Shaping a nanobody against a Thalassotalea thioredoxin

An aspartate sits on a strand of the target, a thiol-disulfide isomerase/thioredoxin from Thalassotalea, offering a negative charge beside two aromatic side chains. The site continues across a helix and neighbouring loops. All structures and binding changes here come from a computational model judging predicted interfaces, and none is measured.

Target sequence: MFLNNRIKVFLIALSFTTNSFASVEKQSANKPTMAIGNINSEQLLSTYTDFSQEFEAFSVSEAEMKQVAAWPNTVTIDVFFGSWCHDSVREVPRLLKAVNKQVKVNLIGLDYLKSEPLGRALQAEIKFTPTFIVYLNNKELGRIVERPTGSLVTDIDNLIKTAS

Starting nanobody: QVQLVESGGRLVQTGGSLRLSCAASGDISRILTIGWFRQAPGKEREFVAAIPFSNGVPYYADSVAGRFTISRDNAKNTVALQMNSLKPEDTAIYYCAALVRPRDRAYLLYWGQGTQVTVSS

Folding the sequences together gives this model.
Amino acid sequence: MFLNNRIKVFLIALSFTTNSFASVEKQSANKPTMAIGNINSEQLLSTYTDFSQEFEAFSVSEAEMKQVAAWPNTVTIDVFFGSWCHDSVREVPRLLKAVNKQVKVNLIGLDYLKSEPLGRALQAEIKFTPTFIVYLNNKELGRIVERPTGSLVTDIDNLIKTAS
Amino acid sequence: QVQLVESGGRLVQTGGSLRLSCAASGDISRILTIGWFRQAPGKEREFVAAIPFSNGVPYYADSVAGRFTISRDNAKNTVALQMNSLKPEDTAIYYCAALVRPRDRAYLLYWGQGTQVTVSS
């Protein structure tokens, strides 16, 4: 049954809460469980070493910094991602570093079936991870799916400029 | 706009029971699902239970399955969380959340302000 599969996925997330905090401070002793549902950027980067390694390695260009600085303060971004997903490991940390907390980013982790317990991914018709949904004044402007055409920031900037 | 008000959080002993309530008001006709989440100090907000309005079939986090029951009272526009066999690990701020379908985006999530549950050992 559809709902039963979502419950199985949540099982994995709950296992994460019982043991993963004890393991997070140790290098690679145990991999954390899948990130399911809401997670903030600090928890993502502290818990998932491959995400934090990409975050540290990425350099934000001056052009990207200027683009982010010019965005209206009512821009928000929903990020549907997989902690297991190579494209997510690449693109999500890059976004987080480039926006540098200047933009509200809602990180929503998905299971292998691309679902999460509240049904947001199903309602938003998420088919691939990562998917970045860009909003201005709570209105959806557009999406970047899996990988950007240019840089992720520049693609988002184009959505914002086209709406303005 | 949807407004959610949680109530019922308090201090209880291990093994005790508690019932939380979430009252929804405002533009409630577009609510698709109401769920409960919780946040312990220093941790992320985690899923507890949800009830889709389409079929009324609830589902639960494994950590609470068999102990917690989510139910909906359509006449009162409320959703309740009955919590039995409480453990210290259940200590958290409990948040009600409503998933809605607005006109200009695929979904929007509204949150209540939360109600504190403390389970003493």

Numbering is sequential along each chain. Each candidate makes changes to the template, the best nanobody so far, and is compared with it.

Problem: Is predicted binding preserved with tyrosine 59 to tryptophan and arginine 105 to histidine? Tyr59, in CDR2, rests on target Pro117. Arg105, in CDR3, forms a salt bridge with target Asp78 and hydrogen bonds to target Tyr135 and the Asn138 backbone.

Solution: No, it is greatly reduced, and the model finds no reliable pose. Histidine probably cannot replace arginine's reach and charge, but this pair does not separate the two changes.

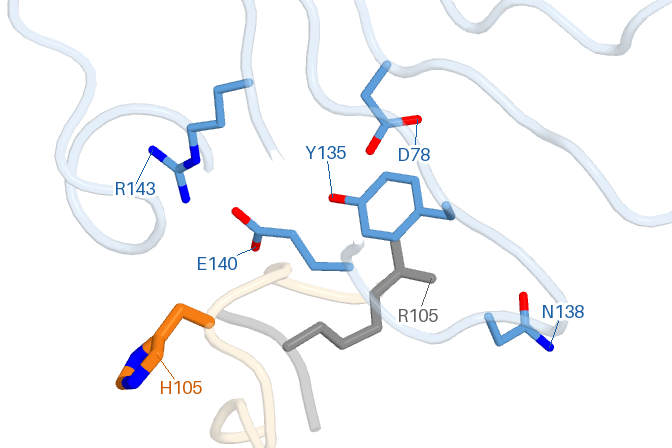
Arginine 105 to histidine, overlaid on the template's pose, with the old side chain gray, the new one orange and target residues including Asp78, Tyr135 and Asn138 blue. The close-ups each come from a single predicted structure, whose polar contacts are dashed; the text follows the consensus of the predictions, so the two can differ.

Problem: What is the predicted outcome of leucine 32 to isoleucine? This CDR1 residue leans on Gln123 in the target's helix.

Solution: No meaningful shift, so the template stays. Isoleucine also meets Gln123, suggesting that either hydrophobic shape serves here.

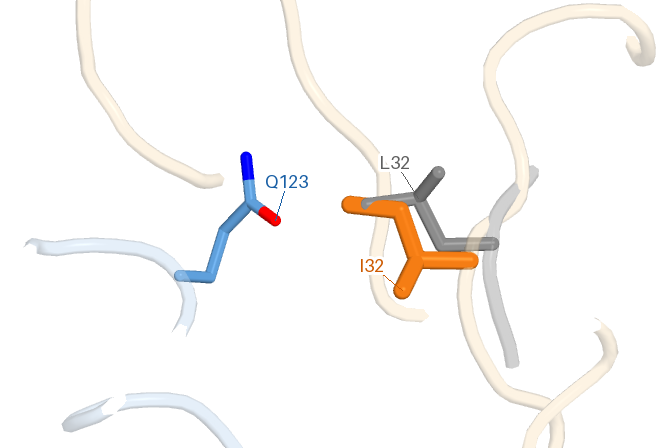
Leucine 32 to isoleucine beside target Gln123.

Problem: Is modelled binding impaired by tyrosine 59 to glutamate with leucine 99 to isoleucine? Tyr59 covers target Pro117, while Leu99, in CDR3, touches target Leu118 and Arg120.

Solution: Yes, severely, and no dependable pose emerges. A carboxylate may be a poor cover for proline, or isoleucine's branching may fit badly at 99. Either could be responsible.

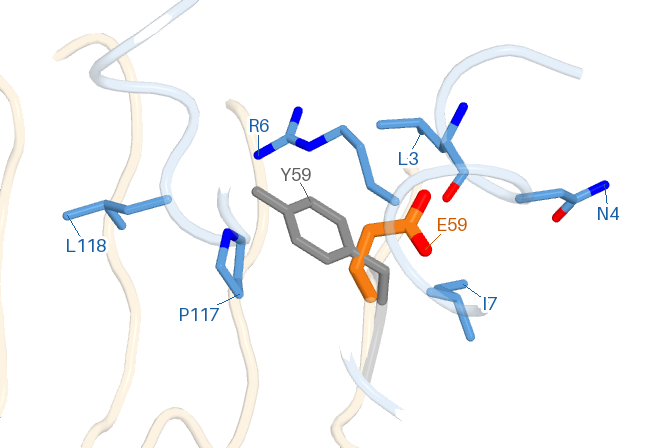
Tyrosine 59 to glutamate, overlaid on the template's pose, near target Pro117 and Leu118.

Problem: What is the expected consequence of leucine 99 to phenylalanine with tyrosine 107 to asparagine? Leu99 lies against target Leu118 and Arg120. Tyr107, in CDR3, hydrogen bonds to target Asp78 and nestles among target Phe80, Arg120 and Ala124.

Solution: Much weaker predicted binding, with no convincing placement. Phenylalanine may crowd its neighbours and asparagine may leave the ring's space empty, though their shares are unknown.

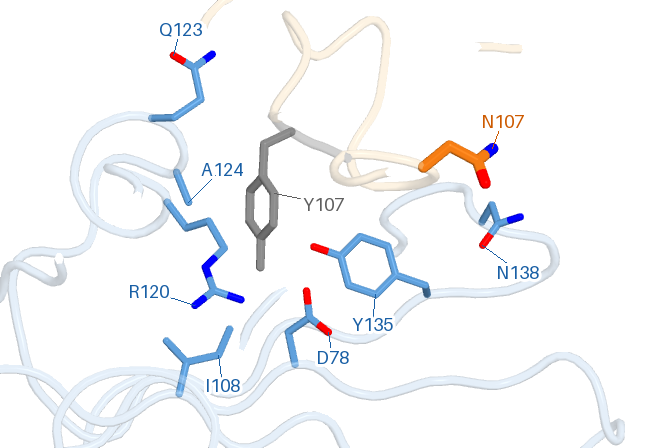
Tyrosine 107 to asparagine, overlaid on the template's pose, near target Asp78, Arg120 and Ala124.

Problem: Is tyrosine 107 to valine alone likely to gain or lose affinity? The tyrosine's hydroxyl bonds to target Asp78, and its ring meets target Phe80, Arg120 and Ala124.

Solution: It is predicted to lose affinity. Valine still touches Phe80 and Arg120, but gives up Asp78 and Ala124, and the backbone hydrogen bond from binder Ala106 to target Gln123 disappears. Hydrophobic contact alone seems insufficient without tyrosine's length and polar tip.

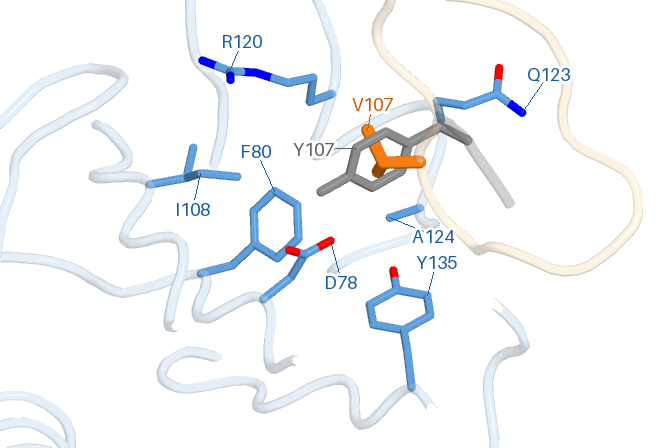
Tyrosine 107 to valine among target Asp78, Phe80, Arg120 and Ala124.

Problem: Is modelled binding preserved with arginine 105 to histidine by itself? The arginine engages target Asp78, Tyr135 and Asn138.

Solution: No, it falls sharply, and the pose becomes uncertain. This change is thus damaging even without tryptophan at 59. Histidine is shorter and mostly uncharged at neutral pH, so it probably cannot sustain the salt bridge.

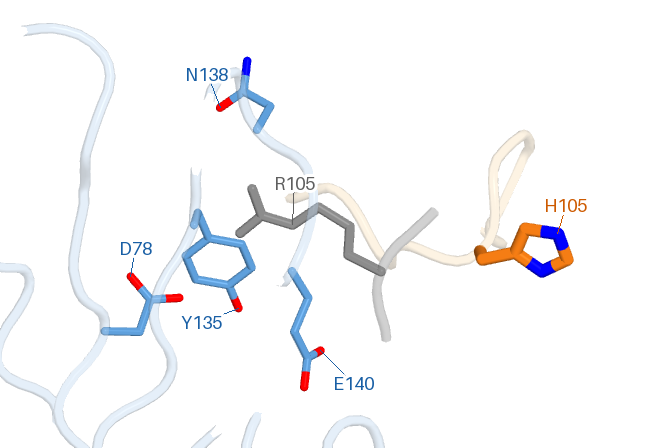
Arginine 105 to histidine, overlaid on the template's pose, near target Asp78, Tyr135 and Asn138.

Problem: What is the computed outcome of threonine 33 to glutamine with arginine 105 to asparagine? Thr33, in CDR1, only grazes target Leu118, while Arg105 pairs with target Asp78.

Solution: A large reduction, without a trustworthy pose. Asparagine can hydrogen bond but, like histidine, lacks arginine's reach and steady charge. Glutamine may add a cost of its own.

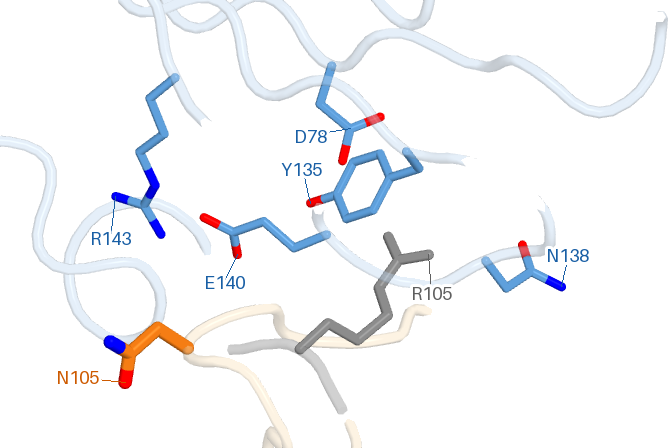
Arginine 105 to asparagine, overlaid on the template's pose, near target Asp78, Tyr135 and Asn138.

Problem: Is predicted binding impaired by valine 57 to lysine with alanine 106 to proline? Val57, in CDR2, has no lasting contact with the target. Ala106, in CDR3, touches target Ala124 and bonds through its backbone to target Gln123.

Solution: Not at all; it is enhanced, and this candidate becomes the template. The pose shifts, Pro106 keeps alanine's contacts, and Lys57 finds no regular partner. Proline may stiffen the loop in a useful shape, but the contacts do not explain the gain, and neither change can take sole credit.

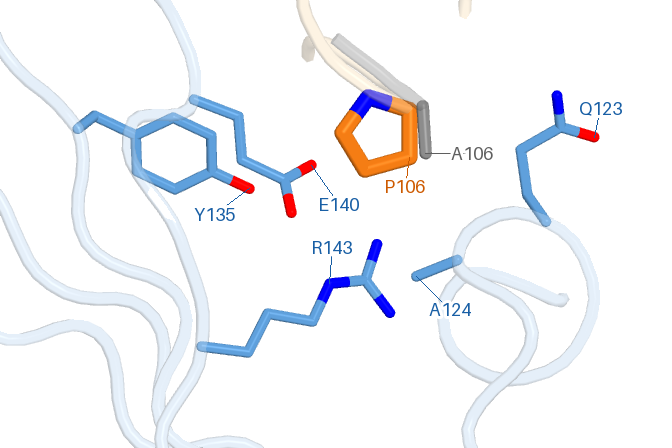
Alanine 106 to proline beside target Gln123, Ala124 and Glu140.

Problem: What is the expected consequence of arginine 105 to leucine with leucine 109 to proline? Arg105 still holds target Asp78, Tyr135 and Asn138. Leu109, in CDR3, touches target Leu118.

Solution: Greatly reduced predicted binding, with no settled pose. Leucine cannot form a salt bridge, and proline may distort the end of the loop, so both are suspects.

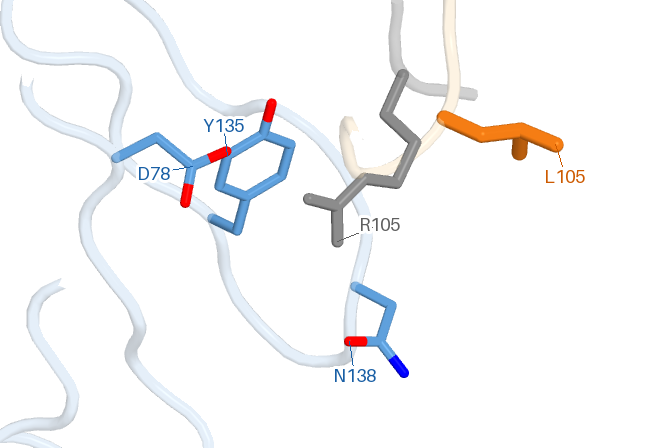
Arginine 105 to leucine near target Asp78, Tyr135 and Asn138.

Problem: Is proline 106 to methionine likely to gain or lose affinity? The proline sits against target Ala124, its backbone bonded to target Gln123.

Solution: A heavy loss is predicted, and the model cannot place the binder reliably. Alanine and proline are both compact, so methionine may simply be too long for this spot.

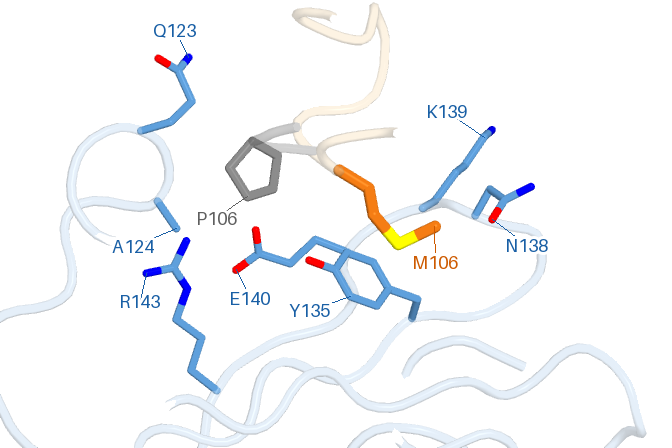
Proline 106 to methionine, overlaid on the template's pose, near target Gln123, Ala124 and Glu140.

Problem: Is modelled binding preserved with asparagine 55 to arginine and proline 106 to alanine? Asn55, in CDR2, makes no consistent target contact, while Pro106 meets target Gln123 and Ala124.

Solution: No, it drops steeply. The pose moves, and neither new residue keeps hold of the target. Binder Tyr59 loses a hydrogen bond to the target's Pro117 backbone, and binder Tyr107 leaves target Ala124. Alanine made good contacts at 106 in the starting design, so the added arginine or the combination may matter.

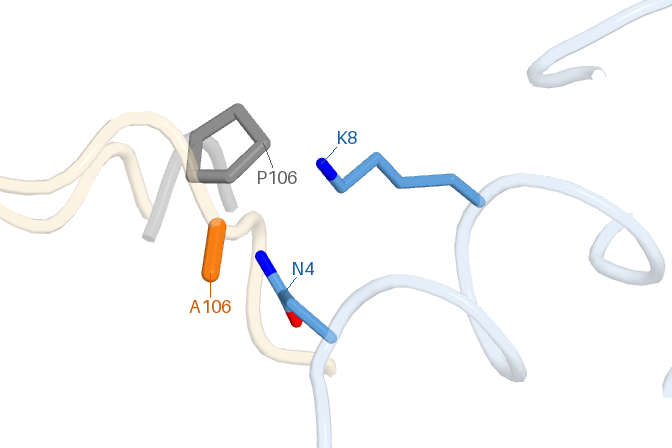
Proline 106 to alanine, with the old binder overlaid on the new pose, near target Asn4 and Lys8.

Problem: What is the predicted outcome of threonine 33 to methionine? The threonine just brushes target Leu118.

Solution: A large reduction, with no credible pose. So light a contact does not explain this. A longer side chain may crowd the interface or disturb the binder's own loops.

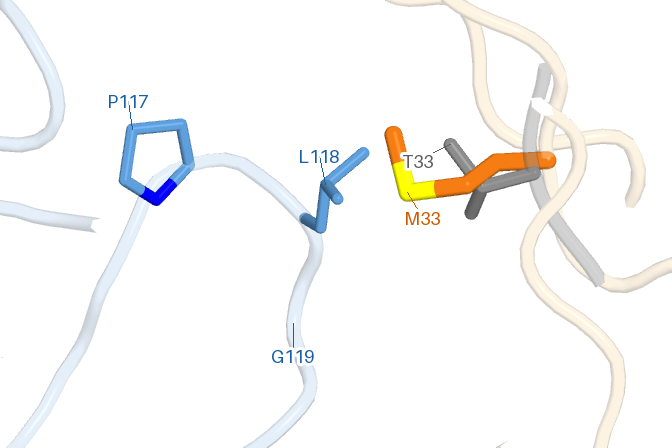
Threonine 33 to methionine, overlaid on the template's pose, near target Pro117, Leu118 and Gly119.

Problem: Is computed binding impaired by leucine 99 to glutamate? In this template, Leu99 lies against target Arg120.

Solution: Yes, badly, and no firm pose remains. An arginine nearby does not guarantee a salt bridge. This position probably needs nonpolar packing, and partly burying a carboxylate is costly.

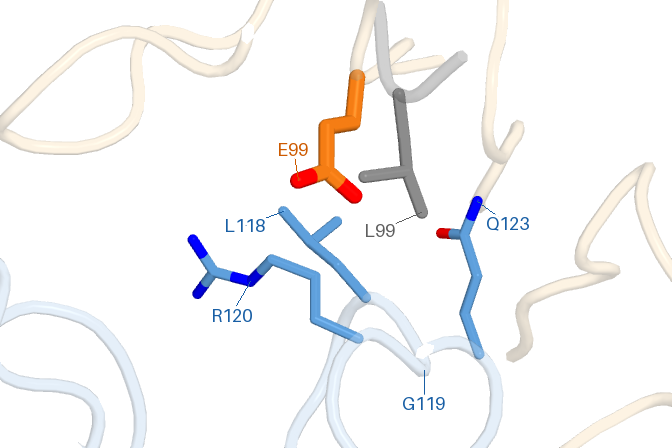
Leucine 99 to glutamate near target Leu118, Gly119 and Arg120.

Problem: What is the expected consequence of tyrosine 107 to aspartate? The tyrosine bonds to target Asp78 and fits among target Phe80, Arg120 and Ala124.

Solution: Far weaker predicted binding, with the placement in doubt. Aspartate removes the ring and probably brings a negative charge too near Asp78.

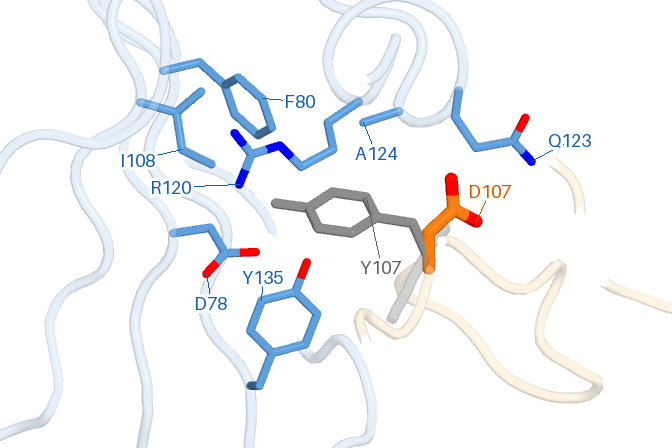
Tyrosine 107 to aspartate, overlaid on the template's pose, among target Asp78, Phe80 and Arg120.

Problem: Is tyrosine 107 to isoleucine likely to gain or lose affinity? Again the old ring spans target Phe80, Arg120 and Ala124, with its hydroxyl at target Asp78.

Solution: It is predicted to lose a great deal, and yields no reliable pose. Like valine, isoleucine lacks both ring and hydroxyl. The contacts do not show why it fares worse than valine did on the earlier template.

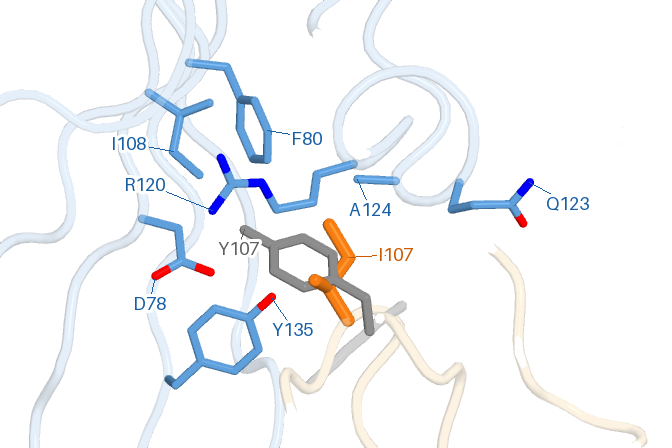
Tyrosine 107 to isoleucine, overlaid on the template's pose, among target Asp78, Phe80 and Arg120.

Problem: Is modelled binding preserved with leucine 109 to glutamate? The leucine rests on target Leu118.

Solution: Preserved and improved, making this the new template. Glu109 lies along target Arg120, forms a salt bridge with it and hydrogen bonds to target Asn106. Binder Ala97 and Leu99 now cover target Leu118, and Leu99 also reaches target Gly119, although binder Glu44 loses its hydrogen bond to target Asn40. The charge probably helps because it finds polar partners while neighbours take over the hydrophobic contact.

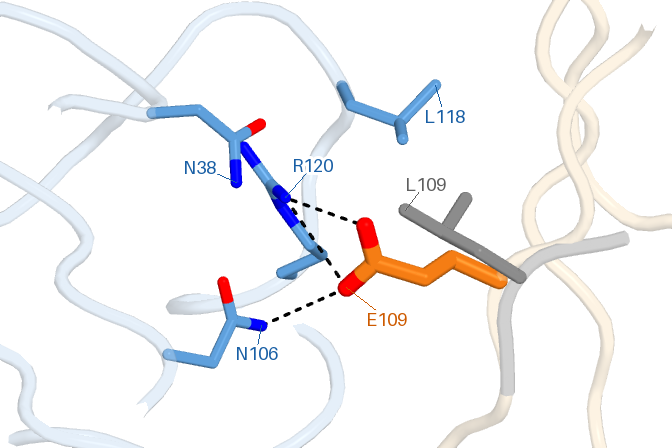
Leucine 109 to glutamate near target Asn106, Leu118 and Arg120.

The best design carries valine 57 to lysine, alanine 106 to proline and leucine 109 to glutamate. It is predicted to bind far better than the start, with moderate confidence in the interface.

Final nanobody: QVQLVESGGRLVQTGGSLRLSCAASGDISRILTIGWFRQAPGKEREFVAAIPFSNGKPYYADSVAGRFTISRDNAKNTVALQMNSLKPEDTAIYYCAALVRPRDRPYLEYWGQGTQVTVSS

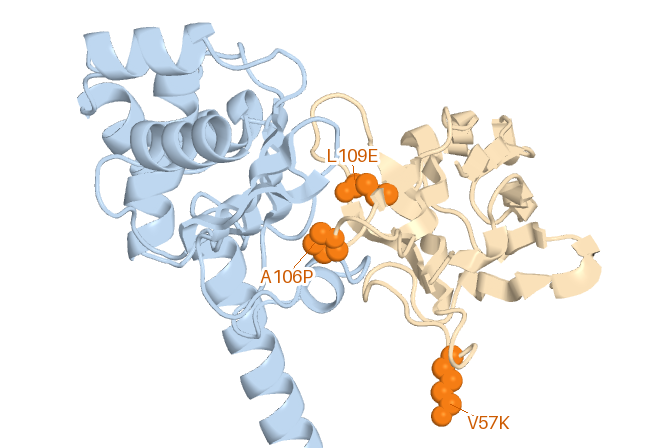
The final complex, with the target pale blue, the binder pale orange and the changed side chains as orange spheres.

For this target, the predictions favor an interface carried by CDR3. Target Asp78 is best served by a long, positive arginine at binder position 105 and a tyrosine at 107, whose ring also packs against target Phe80 and the helix. Between them, 106 suits a compact residue, with proline in the best design. Target Arg120 takes a leucine at 99 for packing and a glutamate at 109 for charge pairing. The target's Pro117 and Leu118 are covered by largely nonpolar binder side chains: framework Phe37 and Phe47, together with Tyr59, Ala97 and Leu99. Position 32 accepts leucine or isoleucine.

The predictions argue against giving up Arg105 or Tyr107, putting an acid at 99, or placing a long side chain such as methionine at 33 or 106.